# Side-chain replacements in a nanobody against a DNA methylase domain protein

The target is a DNA methylase adenine-specific domain-containing protein from Enterobacterales.

Target sequence: MNDIQKLSKLITEIKNPSSPSNATNLIKGIELFTGFCLYLVCDGLAKKDFLFKITSEIFDGNIIKNMSKNEVVKYTKAAEAAFLYMDIIKQEEAFTDVLSELFEDLYLTGKNGDGLGQFLTPMDISSLTASLQATSGQSGTFYEECCGAGSMTLARLRERCRREGHYLEQAVQMNDIDPLMVKMAIVQIMAPVAFKDVDIKSVKIFNGNALLNNLKKSFSYTSYHNKKQKV

Starting nanobody, numbered sequentially along the chain: QVQLVESGGGLVQAGGSLRLSCAASGFTGNVWRMEWYRQAPGKEREGVAEIWNFGHGTRYADSVKGRFTISRDNAKNTVYLQMNSLKPEDTAVYYCNVLGLSSDGYFRSYWGQGTQVTVSA

Folding the sequences together gives this model.
């Protein structure tokens, strides 16, 4: 069983007592897994003394407070999955889109009747892996109105690393109306920065819809190298 | 607004015990990770113990394993270091380090001011 298959299995084993169906249970498992990934990314960035901001709406500090003794075993699977995700990130090329591979495996497993993923529909997978076409701004900023985990931005960053090396003068801006997709984008863009020898100039990720003019900045990061020069 | 209040240091004879405390405030929710470090005169700061905010998340430096115990009270955002069988080489300033989301939106680690532990022969 490869690491993506192991990750899929761990996520399907997350049991949420407030979920009345296997499909609802899987979505809640993905939410919990993503939350622990976000905690690990934030921890990794802080260990490097990288300066960033994140809102309490996106970084749910209360998930830890809400874990009872009886729930520790259930949430252990989510934490185990998040650690495995970080191990995959550490071993893979910088900015590999691991979550897209995971969601494809969850869909195929469900289609073949091998596990709880059989309750995922093509619409559910499309919602989790969808991405908007990113465009470069006049200043060279990558913009992506993201309905997914940032697949286009990841591909562009990966290609730039191959051409230019690991310390990129690249600004990134992304948004999504779904808070879960915002969390996934933060994780996928910033996990390489936290755990590999790679960096980018800046990242801003918003929750909201630009057409409704209700964007809220959920996450902002400026490269540590720039901070050294300012002080 | 982040505040770390350390206590429990002092002078003790070899073989004795001390309990250090570090109470954290100014964070949104529970803190994610709490650590104790120490720095002896003329030495570099070294990690002593760490505790994560879930079940099996403790680690110790080899030099203190079996003698020191780290624990936490999530309701109070407080970390403890129980130090038993103290030796003169445990003499150092002990620092609390706390990682979490502060109320002003930064997710980072914060350092306490340190508390002196002195172990006399």
């Amino acid at each position: 069983m490869n690491d993506i298959q192991k990750l899929s299995k761990l996520i399907t084993e997350i049991k949420n007592p407030s979920s009345p169906s296997n499909a609802t249970n899987l979505i809640k498992g993905i939410e919990l897994f993503t939350g622990f990934c976000l905690y690990l990314v934030c921890d990794g960035l802080a260990k490097k003394d990288f300066l960033f901001k994140i809102t309490s709406e996106i970084f749910d500090g209360n998930i830890i407070k809400n874990m009872s003794k009886n729930e520790v075993v259930k949430y252990t699977k989510a934490a185990e999955a998040a650690f495995l995700y970080m191990d995959i990130i550490k071993q893979e090329e910088a900015f590999t889109d691991v979550l897209s591979e995971l969601f494809e495996d969850l869909y195929l497993t469900g289609k073949n009747g091998d596990g709880l993923g059989q309750f995922l529909t093509p619409m559910d997978i499309s919602s989790l892996t969808a991405s908007l076409q990113a465009t470069s701004g006049q200043s060279g900023t990558f913009y992506e109105e993201c309905c997914g985990a940032g697949s286009m931005t990841l591909a562009r960053l990966r290609e730039r690393c191959r051409r230019e090396g690991h310390y990129l003068e690249q600004a990134v801006q992304m948004n999504d109306i779904d808070p879960l997709m915002v969390k996934m984008a933060i994780v996928q863009i910033m996990a390489p920065v936290a755990f590999k020898d790679v960096d980018i100039k800046s990242v801003k990720i918003f929750n909201g819809n630009a057409l409704l003019n209700n964007l809220k900045k959920s996450f902002s990061y400026t490269s540590y190298h720039n901070k050294k020069q300012k002080v | 607004q982040v505040q770390l209040v350390e206590s429990g240091g002092g002078l003790v004879q070899a073989g004795g015990s001390l309990r250090l405390s570090c109470a954290a405030s100014g964070f949104t929710g529970n803190v994610w990770r709490m650590e104790w470090y120490r720095q002896a005169p003329g030495k570099e700061r070294e990690g002593v113990a760490e505790i994560w905010n879930f079940g099996h998340g403790t680690r110790y430096a080899d030099s203190v394993k079996g003698r020191f115990t780290i624990s936490r009270d999530n309701a109070k955002n407080t970390v403890y270091l129980q130090m038993n069988s103290l030796k003169p080489e445990d003499t150092a300033v002990y620092y609390c380090n706390v990682l979490g989301l502060s109320s002003d939106g930064y997710f980072r680690s914060y350092w306490g001011q340190g508390t002196q532990v002195t172990v006399s022969a």

The structures and binding outcomes described here all come from computation, and none has been measured.

## Step 1: N53S

The starting nanobody is the first template, the design against which a replacement is judged. Its N53, in CDR2, rests against target I64. With serine here, computed binding is essentially unchanged, and the template keeps N53. Serine still reaches I64, and binder L101 gains a contact with target I54. The amide therefore seems dispensable.

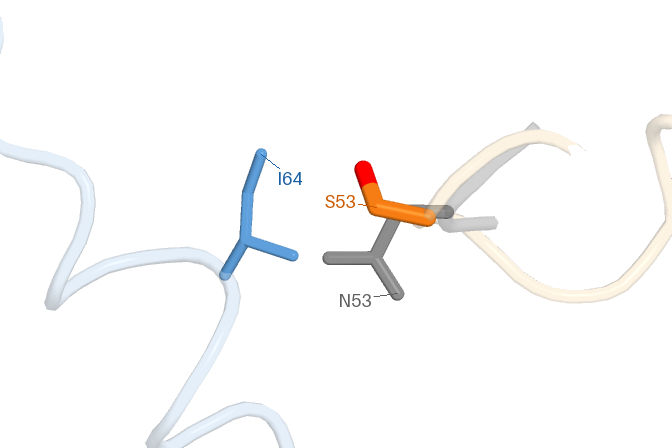
N53S beside target I64, with the old side chain in gray, the new one in orange and the target in blue. Throughout, dashed lines are the polar contacts of just the one model drawn; the description keeps to bonds found in a majority of the models.

## Step 2: L101P

Binder L101, in CDR3, touches target S56 and F59. The proline variant ranks far worse and is dropped. It cannot be placed reliably on the target, so its contacts are unknown. Proline restricts the backbone and removes an amide hydrogen, which may distort the loop.

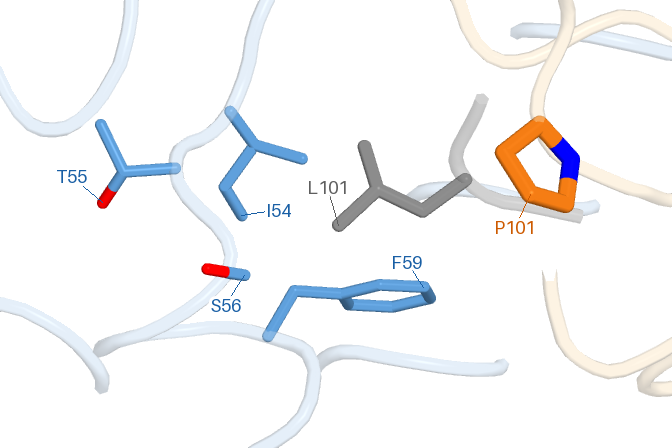
L101P with target I54, T55, S56 and F59.

## Step 3: G105F

In CDR3, binder G105 forms a backbone-to-backbone hydrogen bond with target I54. Computed binding goes down sharply with phenylalanine, and glycine stays. No dependable complex emerges. A ring may not fit where the chains approach so closely, or the loop may need glycine's flexibility.

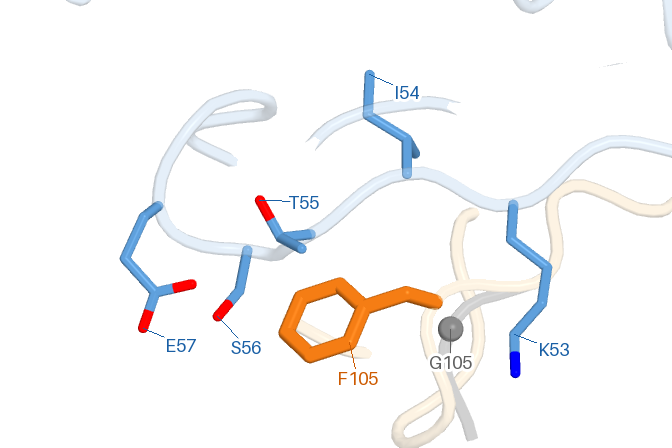
G105F laid onto the template's pose, with target K53 through E57.

## Step 4: Y106D

The next binder residue, Y106, lies against target L51 and K53. The aspartate variant is predicted to bind much more weakly and is set aside, its placement uncertain. Although aspartate could in principle pair with lysine, that apparently does not make up for losing tyrosine's broad phenolic side chain.

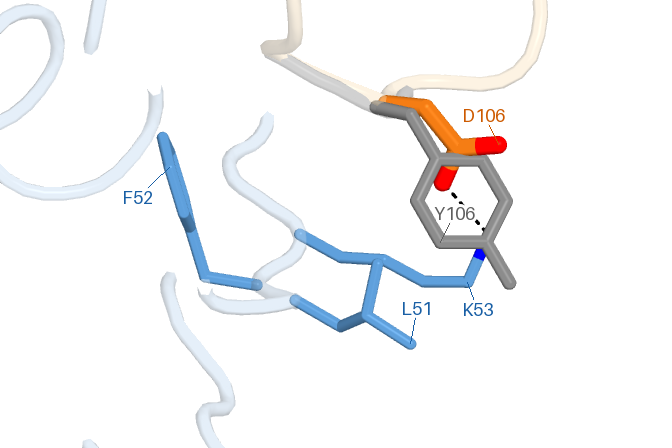
Y106D with target L51, F52 and K53.

## Step 5: D104N

Binder D104, also in CDR3, only grazes target K53. Asparagine, its neutral counterpart, is far inferior by the score, and D104 is retained. The variant has no trustworthy pose, and so faint a contact does not explain the loss. Longer-range attraction to K53 or an effect on loop shape is possible.

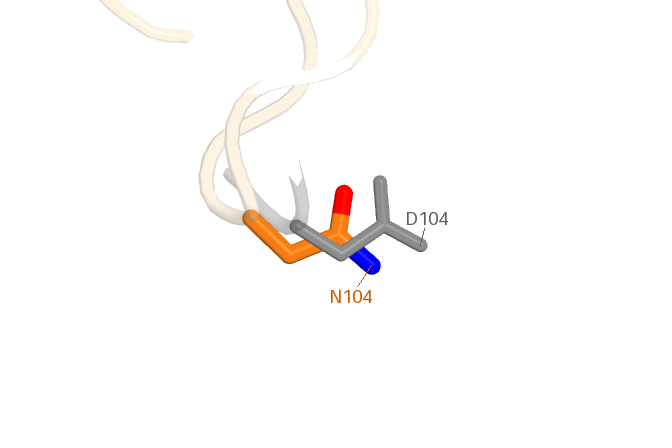
D104N laid onto the template's pose, with no target residue near enough to draw.

## Step 6: Y106H

Histidine puts a smaller, more polar ring where binder Y106 meets target L51 and K53. The variant ranks far below the template, which keeps tyrosine. The binding geometry is unresolved, but the result suggests that an aromatic ring alone is insufficient here.

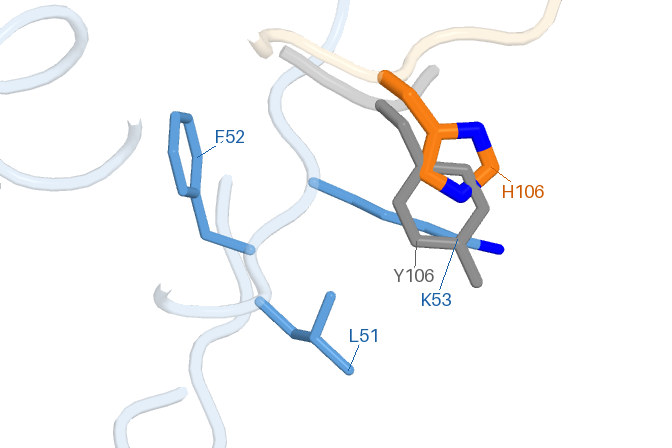
Y106H with target L51, F52 and K53.

## Step 7: L99F

Binder L99, early in CDR3, touches D43 on a target helix. With phenylalanine, the nanobody is predicted to bind much more tightly, and this variant becomes the template.

F99 keeps the D43 contact and also reaches target Y39, C42, A46 and F59. Its flat, nonpolar ring probably fills a largely hydrophobic space that leucine leaves partly empty.

The nanobody also shifts on the target. Binder Y37 now meets target K47, binder E50 meets target F83, and binder W52 meets target Y39. In exchange, binder L101 loses target S56, binder F107 loses target C42, and the hydrogen bond from binder G105 to target I54 disappears. The gain may thus reflect the new seating as well as the ring's own contacts.

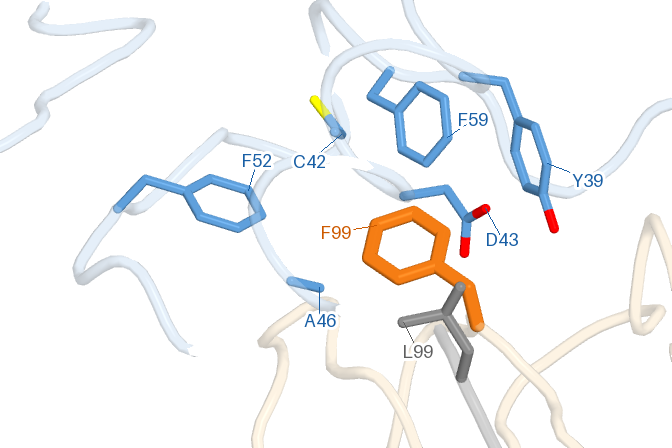
L99F with target Y39, C42, D43, A46, F52 and F59.

## Step 8: W52F

In the new template, binder W52 of CDR2 contacts target F36, Y39, L40, A79 and F83. Computed binding falls steeply with phenylalanine, so tryptophan remains. No reliable arrangement is found for the variant. A single ring is probably too small to span the hydrophobic helical surface that the indole covers.

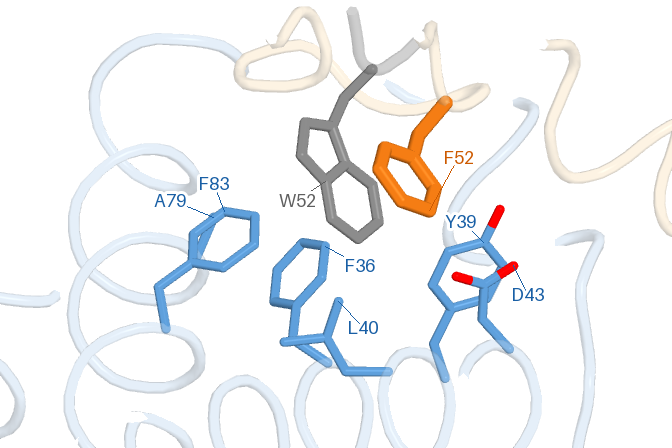
W52F with target F36, Y39, L40, D43, A79 and F83.

## Step 9: Y106R

Binder Y106 now leans on target K53 alone. The arginine variant is much inferior by the score and is discarded, with its contacts undetermined. A positive charge beside lysine may be unfavorable, but the shared feature with aspartate and histidine is simply the loss of tyrosine.

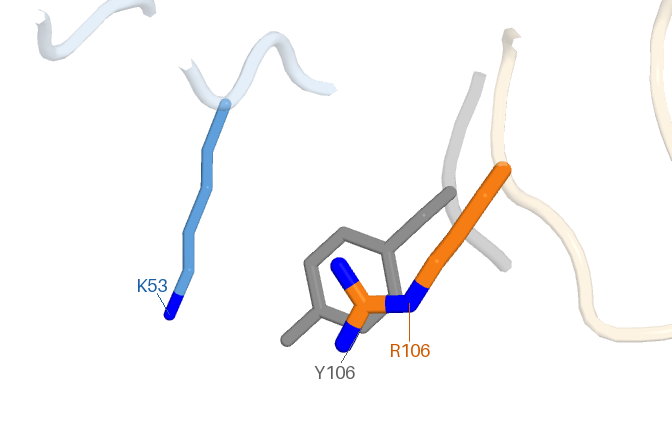
Y106R laid onto the template's pose, with target K53.

## Step 10: F99W

Tryptophan enlarges binder F99, which sits among target Y39, C42, D43, A46 and F59. This design ranks far worse, and the template is unchanged. The prediction settles on no clear complex. A plausible reading is that the space accommodating one ring cannot take two fused ones.

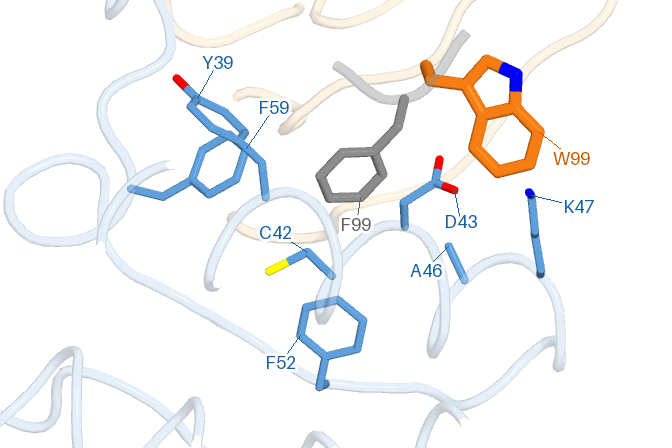
F99W with target Y39, C42, D43, A46, K47, F52 and F59.

## Step 11: F107N

Binder F107, in CDR3, nestles against target I54 and F59. With asparagine, predicted binding is far weaker, and the replacement is not kept. The variant's position is uncertain, but a short polar amide is probably a poor partner for these two hydrophobic side chains.

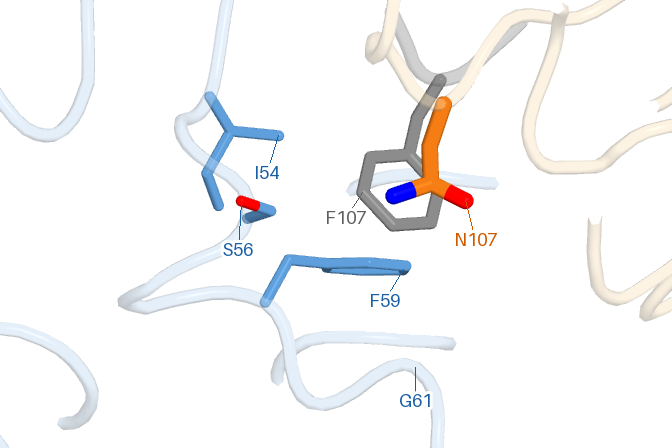
F107N with target I54, S56, F59 and G61.

## Step 12: F107L

Leucine offers an aliphatic side chain where binder F107 touches target I54 and F59. Computed binding again goes down a long way, leaving F107 in place and giving no credible pose. Taken with the asparagine result, this suggests that the site needs the ring's size and shape as well as its hydrophobicity.

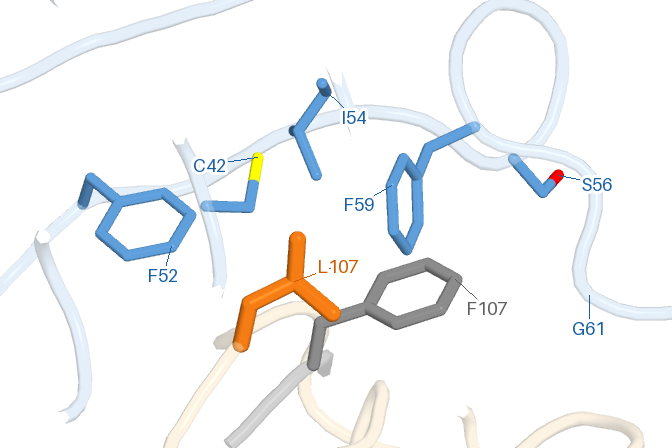
F107L with target C42, F52, I54, S56, F59 and G61.

## Step 13: F99Y

Tyrosine adds a hydroxyl to binder F99, whose ring contacts target Y39, C42, D43, A46 and F59. The variant ranks worse, though the drop is smaller than with tryptophan, and F99 stays.

The nanobody moves, and Y99 touches only target A46 and K47. Binder E50 loses target F83, and binder W52 loses target F36. A close approach of like charges, binder E35 and target D43, is relieved without offsetting the losses. The hydroxyl is probably too bulky or too polar for the space phenylalanine occupies.

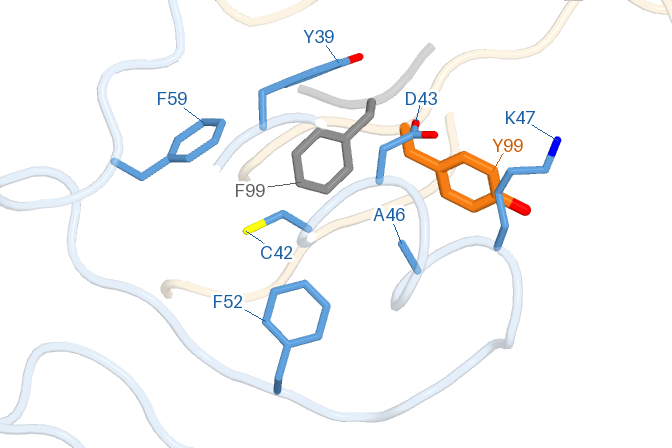
F99Y with target Y39, C42, D43, A46, K47, F52 and F59.

## Step 14: F54M

Binder F54, in CDR2, is surrounded by target F36, I64, M67, V72, Y75 and T76. The methionine variant is predicted to bind far more weakly and is not carried forward. Its contacts cannot be assigned with confidence. A slender, flexible chain probably fills this mostly nonpolar site less well than a rigid ring.

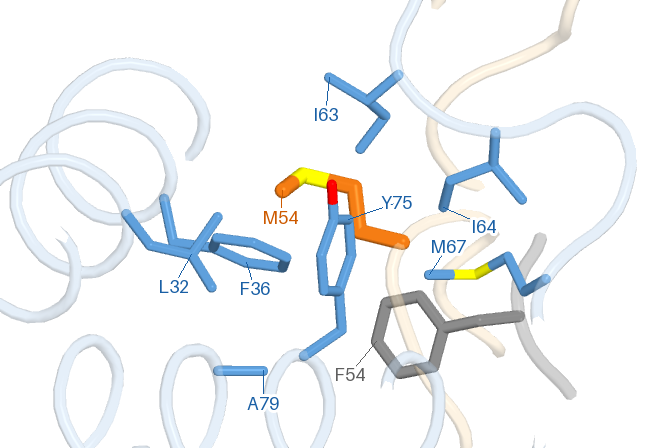
F54M laid onto the template's pose, with target residues including F36, I64, M67 and Y75.

## Step 15: Y106F

Phenylalanine keeps the ring of binder Y106, which touches target K53, and omits the hydroxyl. By the score it is far inferior, so tyrosine is retained. No well-defined complex results. The hydroxyl appears to matter, although the template's contacts with the target do not show why.

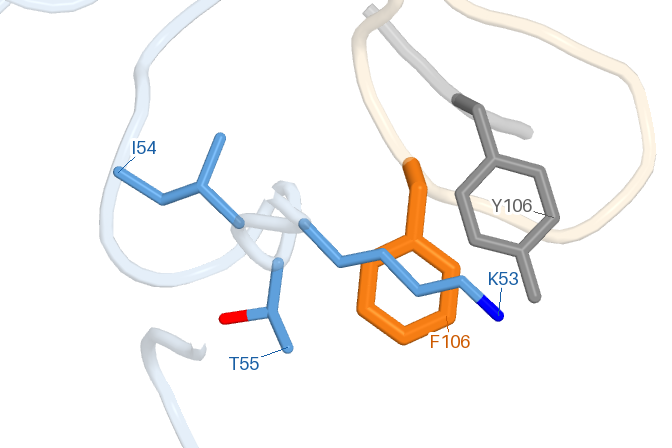
Y106F with target K53, I54 and T55.

## Step 16: Y106H

Histidine again replaces binder Y106 beside target K53, this time in the template carrying F99. Computed binding drops heavily, and the template stands. The pose is once more unreliable, suggesting that the preference for tyrosine persists after the nanobody's shift.

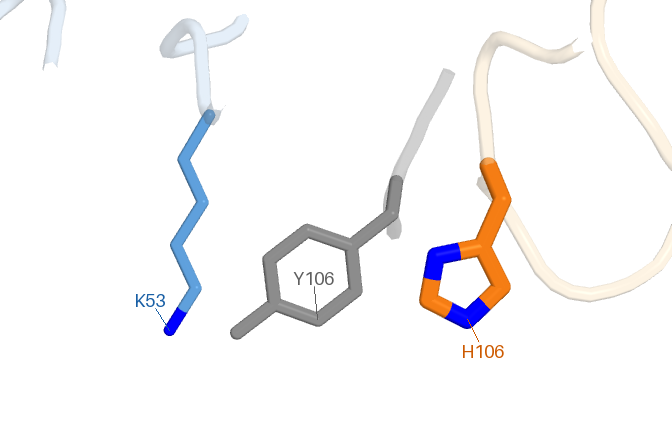
Y106H with target K53.

## Step 17: E50F

Binder E50, in CDR2, lies against target F83. Computed binding goes up with phenylalanine, and the replacement joins the template. F50 touches the same residue, while binder W32 gains a contact with target F59. An aromatic ring probably suits F83 better than a carboxylate, which is costly to shield from water.

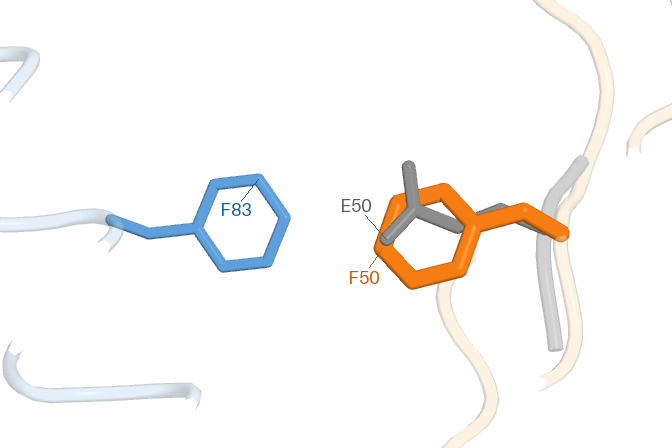
E50F with target F83.

## The resulting design: E50F+L99F

The best design overall is E50F+L99F, which ranks far better than the starting nanobody and has a confidently predicted interface.

Final sequence: QVQLVESGGGLVQAGGSLRLSCAASGFTGNVWRMEWYRQAPGKEREGVAFIWNFGHGTRYADSVKGRFTISRDNAKNTVYLQMNSLKPEDTAVYYCNVFGLSSDGYFRSYWGQGTQVTVSA

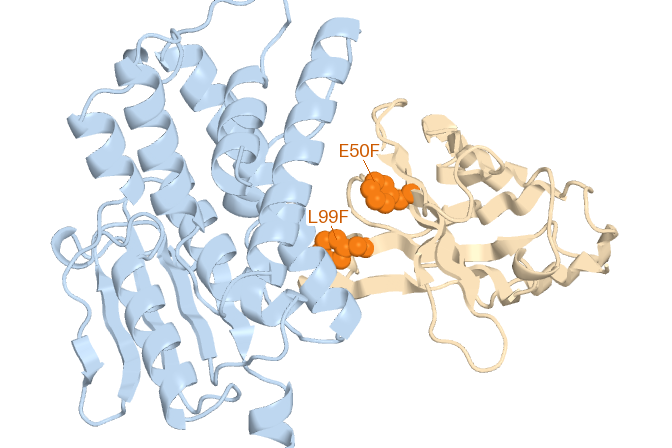
The whole final complex, with the target in pale blue, the binder in pale orange and the E50F and L99F side chains as orange spheres.

## What this target wants from a binder

The predictions favor aromatic side chains fitted closely to a largely hydrophobic, helical surface. In CDR3, binder position 99 does best with phenylalanine, which in the final design contacts target Y39, C42, D43, A46, F52 and F59. Leucine, tyrosine and tryptophan all rank lower. Binder F107 is favored against target F52, I54 and F59, and binder Y106, hydroxyl included, beside target L51 and K53.

In CDR2, the favored residues are phenylalanine at 50 against target F83, tryptophan at 52 against target F36 and Y39, and phenylalanine at 54 against target F36, M67 and Y75. Position 53 accepts serine in the starting design. Modelled salt bridges join binder R33 to target D43 and binder E35 to target K47, though no replacement tests them.

The predictions argue against shrinking the binder's rings at 52, 54, 106 and 107, or enlarging the one at 99. They also disfavor L101P, D104N and G105F, each tried only in the starting design. Both predicted gains come from placing phenylalanine where a non-aromatic residue already touches the target at or beside a nonpolar patch.